Reading side chains in a minibinder for a bacterial DUF4440 protein

The starting design is a helical minibinder of 83 residues that rests its second, third and fourth helices against a bacterial DUF4440 domain-containing protein.

Target sequence: MKTLPFLLYLLLISSSAFSQNPLNTKGESQEIINLIGSYSTARETKDTVLLKEILVEDVDQLVSSGVWRKGIDEAVKGMMESSAQNPGDRILKVESIRFLNPDAAIVDARYEIKNASGIVRKMWSTFVVVTETEQWKISAIRNMLPVGN

Starting binder: MSANEKLVEALKEYGKKTGKENTEDYKSLLAQLEFAEQFGRDPLEFLESIIEKAQRRRTPQSRRLLPFALEAYAYLAEARRRM

Modelled complex:
């Protein structure tokens, strides 16, 4: 997945070198990876202050059960309730980043939960991320538990 | 009141004086400077880093942000000098 976007990026760099300062896509991708890492840490440590810093005010989340959480307060409240109800070791690994424009991207992340018995469930989290005042923040979250787990 | 706290209060005063309290860029900047202050970071240095990034990235959002951020920086720099 990264090899195809990387090849497209190389083509865009060579065609855009004459018209504008190129966006450092690798640096922005690392910032986005760090953002998703911060989200994971905030969830693990139940850090509502960090959650509110990395989410936009009008964030929305669709959880795997089909429930919507709309707005930052409802989203954080639901995240805290869900973390309390579903203990386990969680790993959130960014699989791909696709830039829609210099200020917006789609992130697909593998979400794994290892329970006390050592069984690992694999799920997907898709994020829409945007910049606010030059800081990447999470604008939307879509969680999916594949059917047949 | 700490010097960092005084700088955050200066941004609030700026917002009131200029009528910018309800703009999204002001609200976002204030939240970020409040967060920076809570963790002991210098709000002026943090705002400077935002300006430098906007100057480098030059996206439409960066270009919209930059005049506002520069004006806020000038106001906060004056507030620091008066401390």
């Amino acid at each position: 997945m990264k090899t195809l976007p990387f090849l497209l990026y190389l083509l865009l760099i060579s065609s855009s070198a004459f018209s504008q300062n190129p966006l450092n896509t690798k640096g922005e991708s690392q910032e986005i990876i760090n953002l998703i890492g911060s989200y994971s840490t905030a969830r693990e440590t139940k850090d509502t202050v960090l959650l509110k810093e990395i989410l936009v005010e009008d964030v929305d989340q669709l959880v795997s059960s089909g429930v919507w959480r709309k707005g930052i307060d409802e989203a954080v409240k639901g995240m805290m309730e869900s973390s309390a109800q579903n203990p386990g070791d969680r790993i959130l690994k960014v699989e791909s980043i696709r830039f829609l424009n210099p200020d917006a991207a789609i992130v697909d992340a593998r979400y794994e939960i290892k329970n006390a018995s050592g069984i690992v469930r694999k799920m997907w989290s898709t994020f829409v991320v945007v910049t606010e005042t030059e800081q990447w923040k999470i604008s939307a979250i879509r969680n999916m538990l594949p059917v047949g787990n | 009141m700490s010097a960092n706290e005084k700088l955050v209060e200066a941004l609030k005063e700026y917002g009131k004086k200029t009528g910018k309290e309800n703009t999204e860029d002001y609200k976002s900047l204030l939240a970020q400077l409040e967060f920076a202050e809570q963790f002991g970071r210098d709000p002026l240095e943090f705002l400077e880093s935002i300006i430098e990034k906007a100057q480098r990235r030059r996206t439409p959002q960066s270009r919209r942000l930059l005049p506002f951020a520069l004006e806020a920086y000038a106001y906060l720099a004056e507030a620091r000098r008066r401390m």

The binder gathers around the target loop carrying T133 and E134. Helix 2 runs past target T133 toward V49 and E53, while helices 3 and 4 flank target E134, and the loop between them lies on target P102 and D103. All structures here are computed, and each swap's effect is inferred from a prediction, not measured. Every round starts from the best design so far, called the working design.

Round 1 tries L29M in helix 2, where the leucine only grazes target T133. The variant comes out about level in the prediction, so L29 stays. Methionine makes the same glancing contact, which suggests that either hydrophobic side chain serves here.

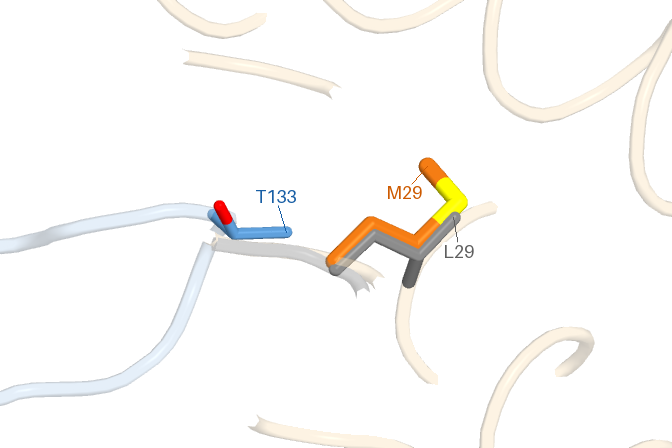
L29M beside target T133, with the old binder laid onto the new pose; in close-ups the old side chain is gray, the new one orange and target residues blue. These views use one predicted model apiece and draw its polar contacts as dashes; a bond that most other predictions lack is treated as absent in the text.

Round 2 makes F39R, replacing a helix 2 phenylalanine that has no consistent contact with the target. It comes out ahead in the prediction and becomes the working design. R39 forms salt bridges with target D47 and E53, the binder shifts, and its F35 now rests against target K52. The likely gain is that an idle hydrophobic group has become a positive charge within reach of an acidic patch.

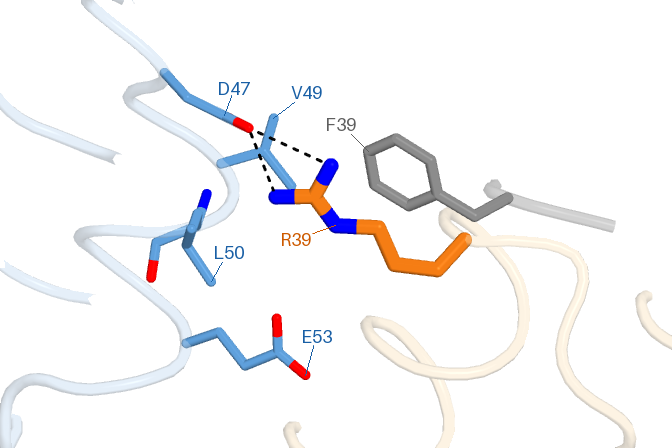
F39R with target D47, V49, L50 and E53.

Round 3 stays on helix 2 with A31R, at an alanine that has no regular target partner. The prediction puts it ahead, and it joins R39 in the working design. R31 hydrogen-bonds to the backbone of target K52 and L55 and forms a salt bridge with target E132. Binder Q32 trades its contacts with target E132 and Q135 for a hydrogen bond to K137, and binder S28 loses one to target T133. Arginine's long reach and polar tip apparently outweigh both those losses and the nearby like charge of target K137.

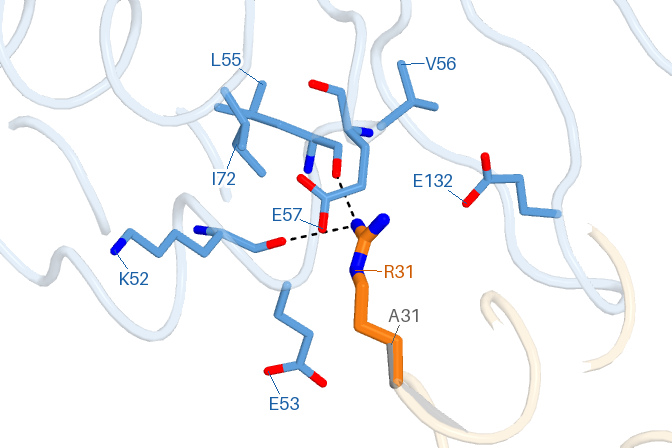
A31R among target K52, L55 and E132, with the old binder laid onto the new pose.

Round 4 tests Y73R in helix 4, where the tyrosine makes no lasting target contact. This one comes out behind and is dropped. The arginine finds no partner either, while binder Q32 loses its bond to target K137 and binder F46 leaves target Q135. The cost seems indirect, perhaps a change in how the helices sit together.

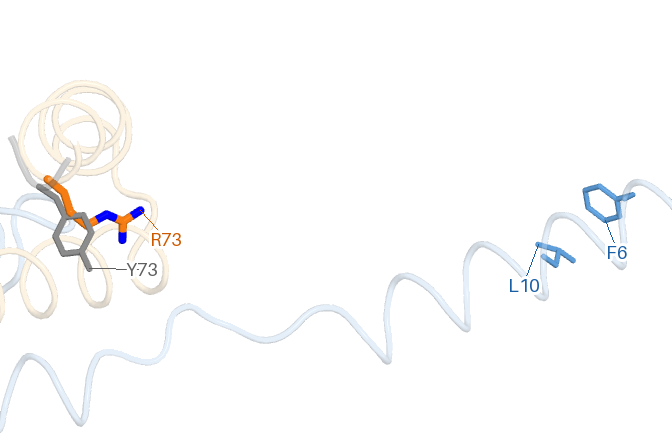
Y73R with target F6 and L10.

Round 5 combines R31Y+I50H. R31 holds target E132 and the backbone of K52 and L55, while I50, in helix 3, lies against target E134. The pair falls far behind in the prediction, and the binder can no longer be placed reliably. Tyrosine cannot keep the salt bridge and histidine makes a hydrophobic contact more polar, so either could be responsible.

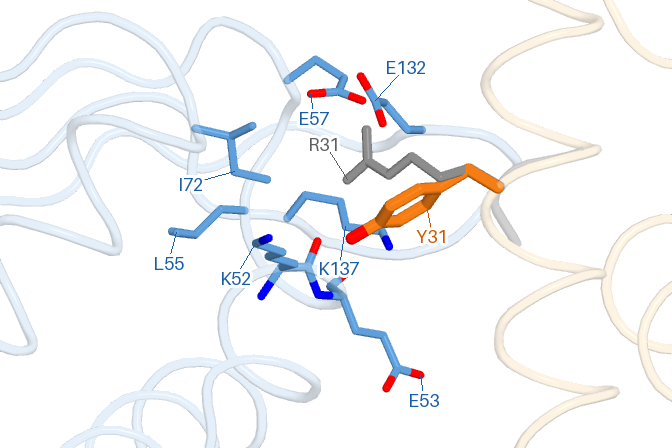
R31Y laid onto the earlier pose, near target K52, L55, E132 and K137.

Round 6 is E78V, at a helix 4 glutamate with no settled target contact. It comes out far behind, with no dependable binding position. The contacts do not explain this. Valine suits helices poorly and removes a charge, so an effect on the binder's own fold is possible.

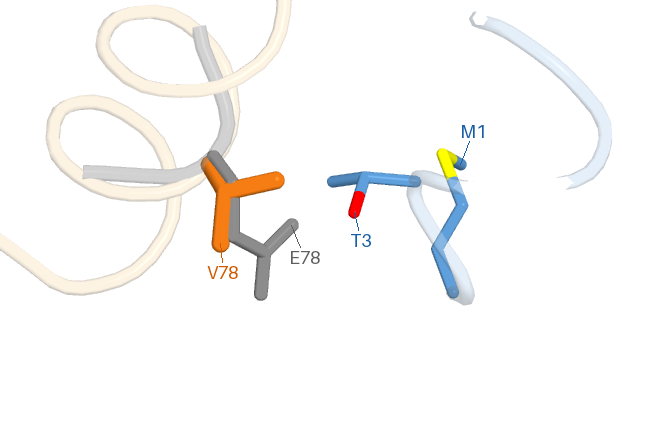
E78V laid onto the earlier pose, with target M1 and T3.

Round 7 introduces Q55L in helix 3, where the glutamine does not regularly touch the target. The prediction places it behind the working design. The binder sits differently, with the new leucine against target V128. An exposed hydrophobic group may encourage another arrangement, and a new contact need not mean a better interface.

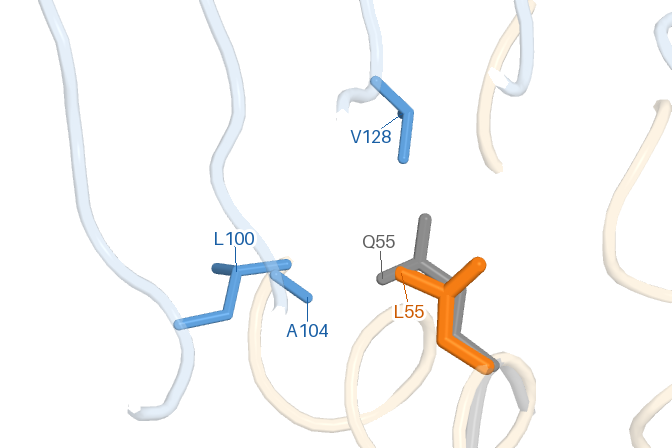
Q55L with target L100, A104 and V128, the old binder laid onto the new pose.

Round 8 pairs R63L+E78S in helix 4. R63 hydrogen-bonds to the backbone of target S19, and E78 has no regular partner. Together they come out far behind. The binder adopts another position, with L63 on target V147 and S78 brushing target N101, D103 and A104. Losing E78 may matter, as in round 6, but the two effects cannot be separated.

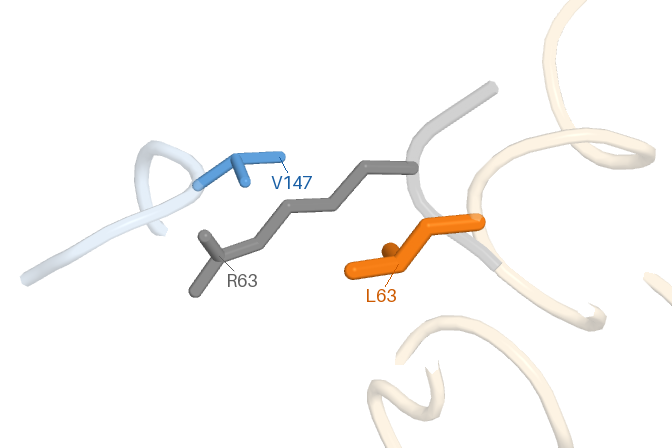
R63L beside target V147, with the old binder laid onto the new pose.

Round 9 tries R57M in helix 3. This arginine forms salt bridges with target E28, D103 and E134, hydrogen-bonds to the backbone of P102 and leans on L23. The swap lands far behind in the prediction, leaving the binder's placement uncertain. Methionine keeps much of the length but none of the charge, so the acidic cluster probably needs a positive partner.

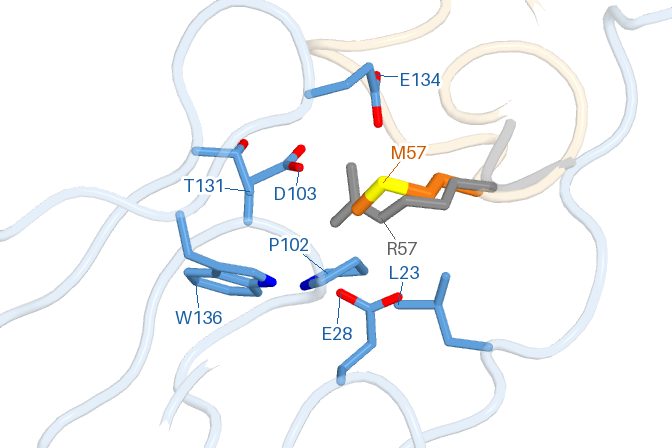
R57M laid onto the earlier pose, among target E28, P102, D103 and E134.

Round 10 makes L70V+E78F, at two helix 4 positions without stable target contacts. The variant comes out far behind, and no convincing complex emerges. Contacts offer no explanation. The binder's internal packing may suffer, and every variant lacking E78 has fared poorly, though L70V could contribute too.

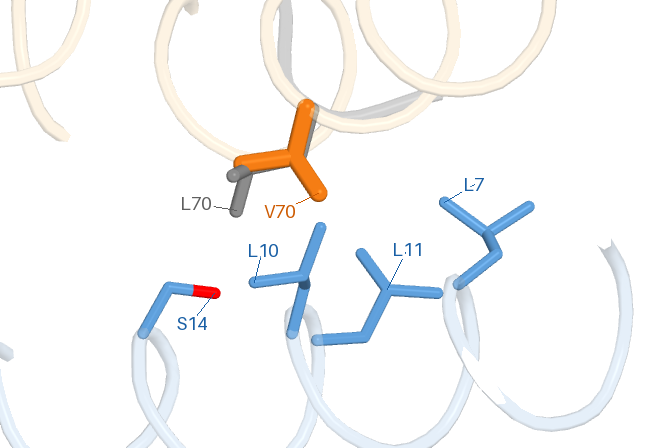
L70V laid onto the earlier pose, with target L7, L10, L11 and S14.

Round 11 tests F35G, removing a helix 2 ring that lies across target K52 and E53. In the prediction it comes out behind. Glycine only skims target E53, while binder Q32 leaves target K137 and returns to E132, T133 and Q135. The ring probably supplies useful packing against the carbon stems of those charged side chains, and glycine may also loosen the helix.

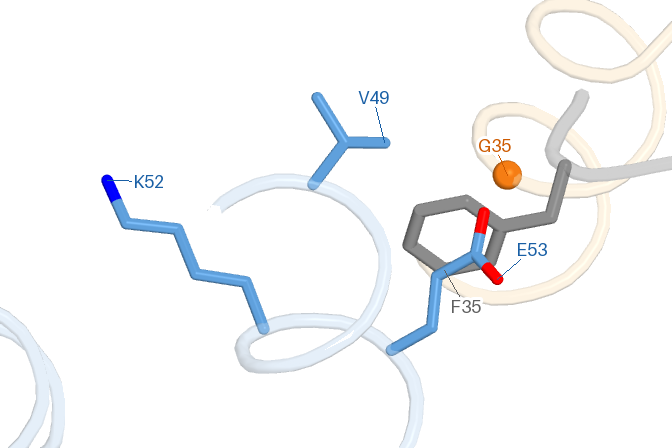
F35G with target V49, K52 and E53.

Round 12 is S62N, early in helix 4, where the serine hydrogen-bonds to target E134. It ends up far behind, with no reliable placement. Asparagine can also donate hydrogen bonds, so the likely issue is fit: it is larger and presents its donor at a different distance and angle.

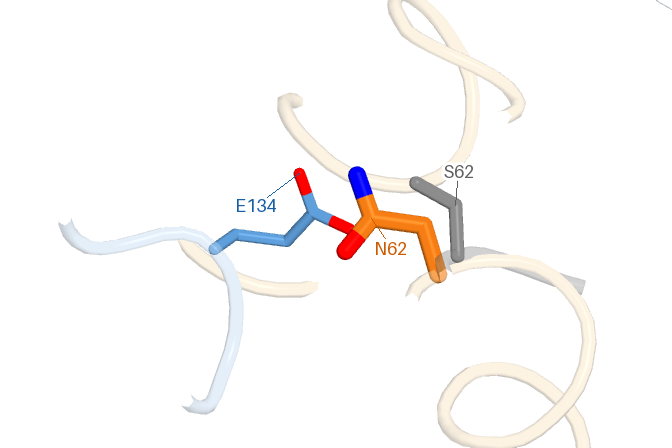
S62N laid onto the earlier pose, beside target E134.

Round 13 combines R57Y+R58Y. R57 engages the target's acidic cluster, and R58, in the binder's loop, bonds to the backbone of target S19 and rests on N21. The prediction leaves the pair far behind and cannot settle on a binding position. Losing the charge at 57 could be enough, given round 9, so the role of R58 remains open.

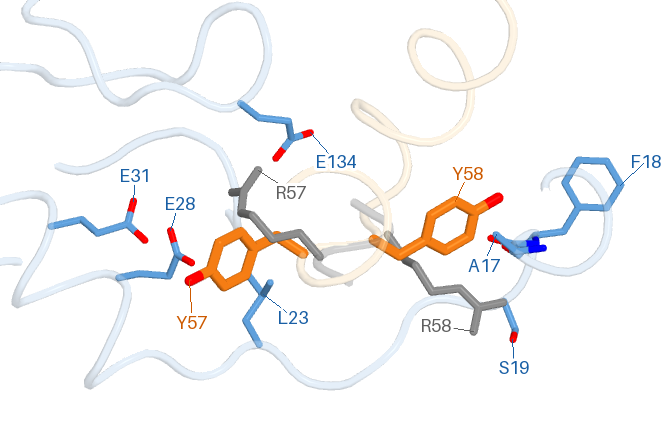
R57Y+R58Y laid onto the earlier pose, with target S19, L23, E28 and E134.

Round 14 brings R39M+R57L. R39 pairs with target E53, and R57 with target E28, D103 and E134. This variant comes out far behind, with no trustworthy arrangement to inspect. Neither hydrophobic replacement can form a salt bridge, which probably leaves both acidic sites poorly matched, although each swap's share is unknown.

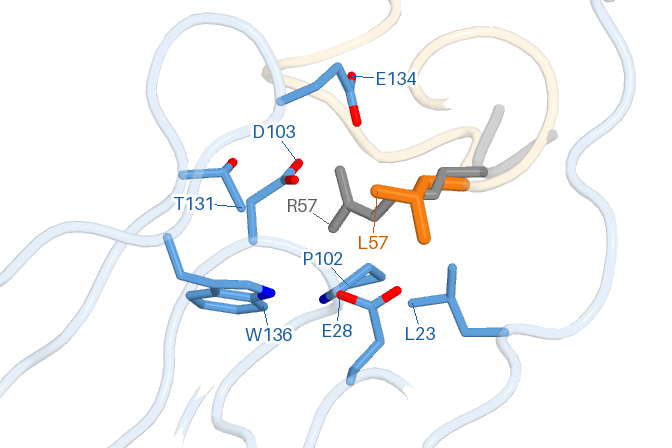
R57L laid onto the earlier pose, among target E28, P102, D103 and E134.

Round 15 tries I50E, at the isoleucine lying against target E134. It falls far behind in the prediction, and the binder has no clear seat. The likely reason is that a hydrophobic contact has become a negative charge next to another one.

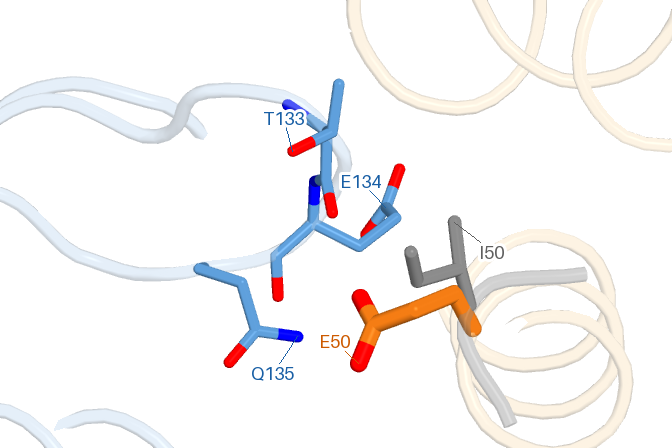
I50E laid onto the earlier pose, with target T133, E134 and Q135.

Round 16 makes Q61S in helix 4. The glutamine rests on target D103 and hydrogen-bonds to both the side chain and backbone of target T131. The result is about even, so the working design keeps Q61. Serine bonds to target D103 instead, and binder F46 loses touch with target Q135. One polar contact seems able to stand in for another here.

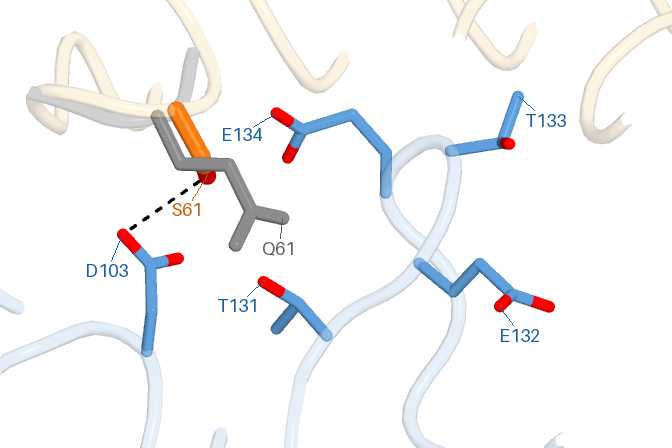
Q61S with target D103 and T131 through E134.

Round 17 tests S62Y, again at the serine bonded to target E134. The prediction puts it far behind, without a credible placement. Tyrosine keeps a hydroxyl but carries it on a bulky ring. Taken with S62N, this suggests that the site has room only for a small donor.

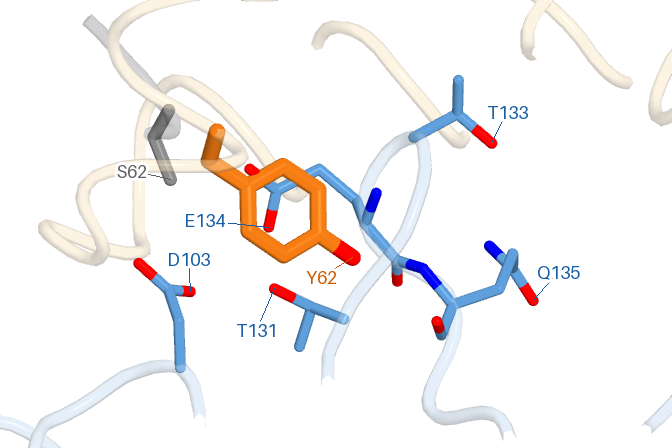
S62Y laid onto the earlier pose, near target D103, T131, T133 and E134.

Round 18 is R57S, at the arginine bridging target E28, D103 and E134. It comes out far behind, and the binder's position is unresolved. Serine is polar but short and neutral. All the replacements tried here lack a positive charge, which is the simplest reading of their shared result.

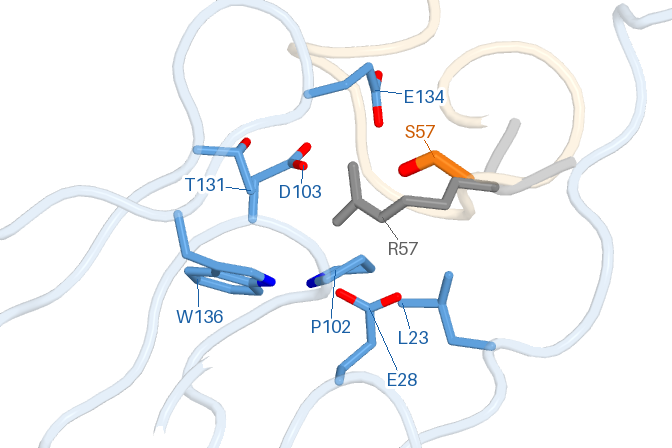
R57S laid onto the earlier pose, among target E28, P102, D103 and E134.

Round 19 pairs S28A+A69L. S28, in helix 2, grazes target E132 and T133, while A69, in helix 4, has no consistent target contact. The pair comes out ahead in the prediction and is kept. A28 sits against target E132, and L69 just reaches target T133. Binder Q32 and I50 also settle onto T133, and binder R57 onto target E28. In exchange, binder Q32 loses its bond to target K137, binder F46 its contact with target Q135, and binder Q61 its bond to the backbone of target T131. A snugger fit around the target loop is the likely benefit, but neither swap can be credited alone.

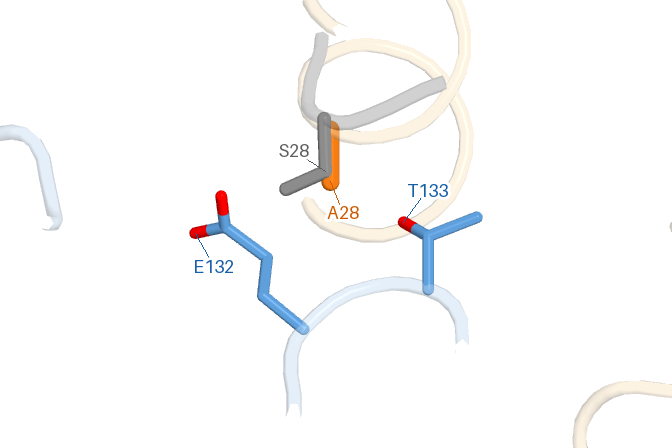
S28A beside target E132 and T133.

That variant is the best of the series. It carries S28A+A31R+F39R+A69L, comes out far ahead of the start in the prediction, and has a confidently modelled interface.

Final binder: MSANEKLVEALKEYGKKTGKENTEDYKALLRQLEFAEQRGRDPLEFLESIIEKAQRRRTPQSRRLLPFLLEAYAYLAEARRRM

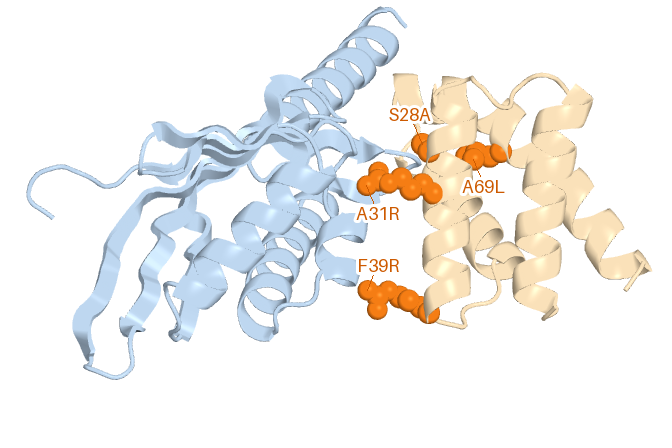
The whole final complex, with the target pale blue, the binder pale orange and the side chains that differ from the start as orange spheres.

The predictions favor a binder that meets this target's acidic residues with well-placed positive charges. Binder R57 belongs in the cluster of target E28, D103 and E134. Binder R39 pairs with target E53, and binder R31 reaches target E132 and the backbone of L55. Binder K53 also forms a salt bridge, with target E31, though no round tests it.

Around the target's T133 and E134 loop, they favor a close fit: a small hydrogen-bonding serine at binder position 62, a hydrophobic isoleucine at 50, and alanine at 28 together with leucine at 69. Binder position 35 does better with its ring over target K52 and E53. There is more freedom at 29, which accepts leucine or methionine, and at 61, which accepts glutamine or serine.

They argue against neutral residues at binder position 57, larger ones at 62, an acid at 50 and glycine at 35. They also favor keeping binder Q55, Y73 and E78, since a side chain can matter to the predicted complex without holding on to the target itself.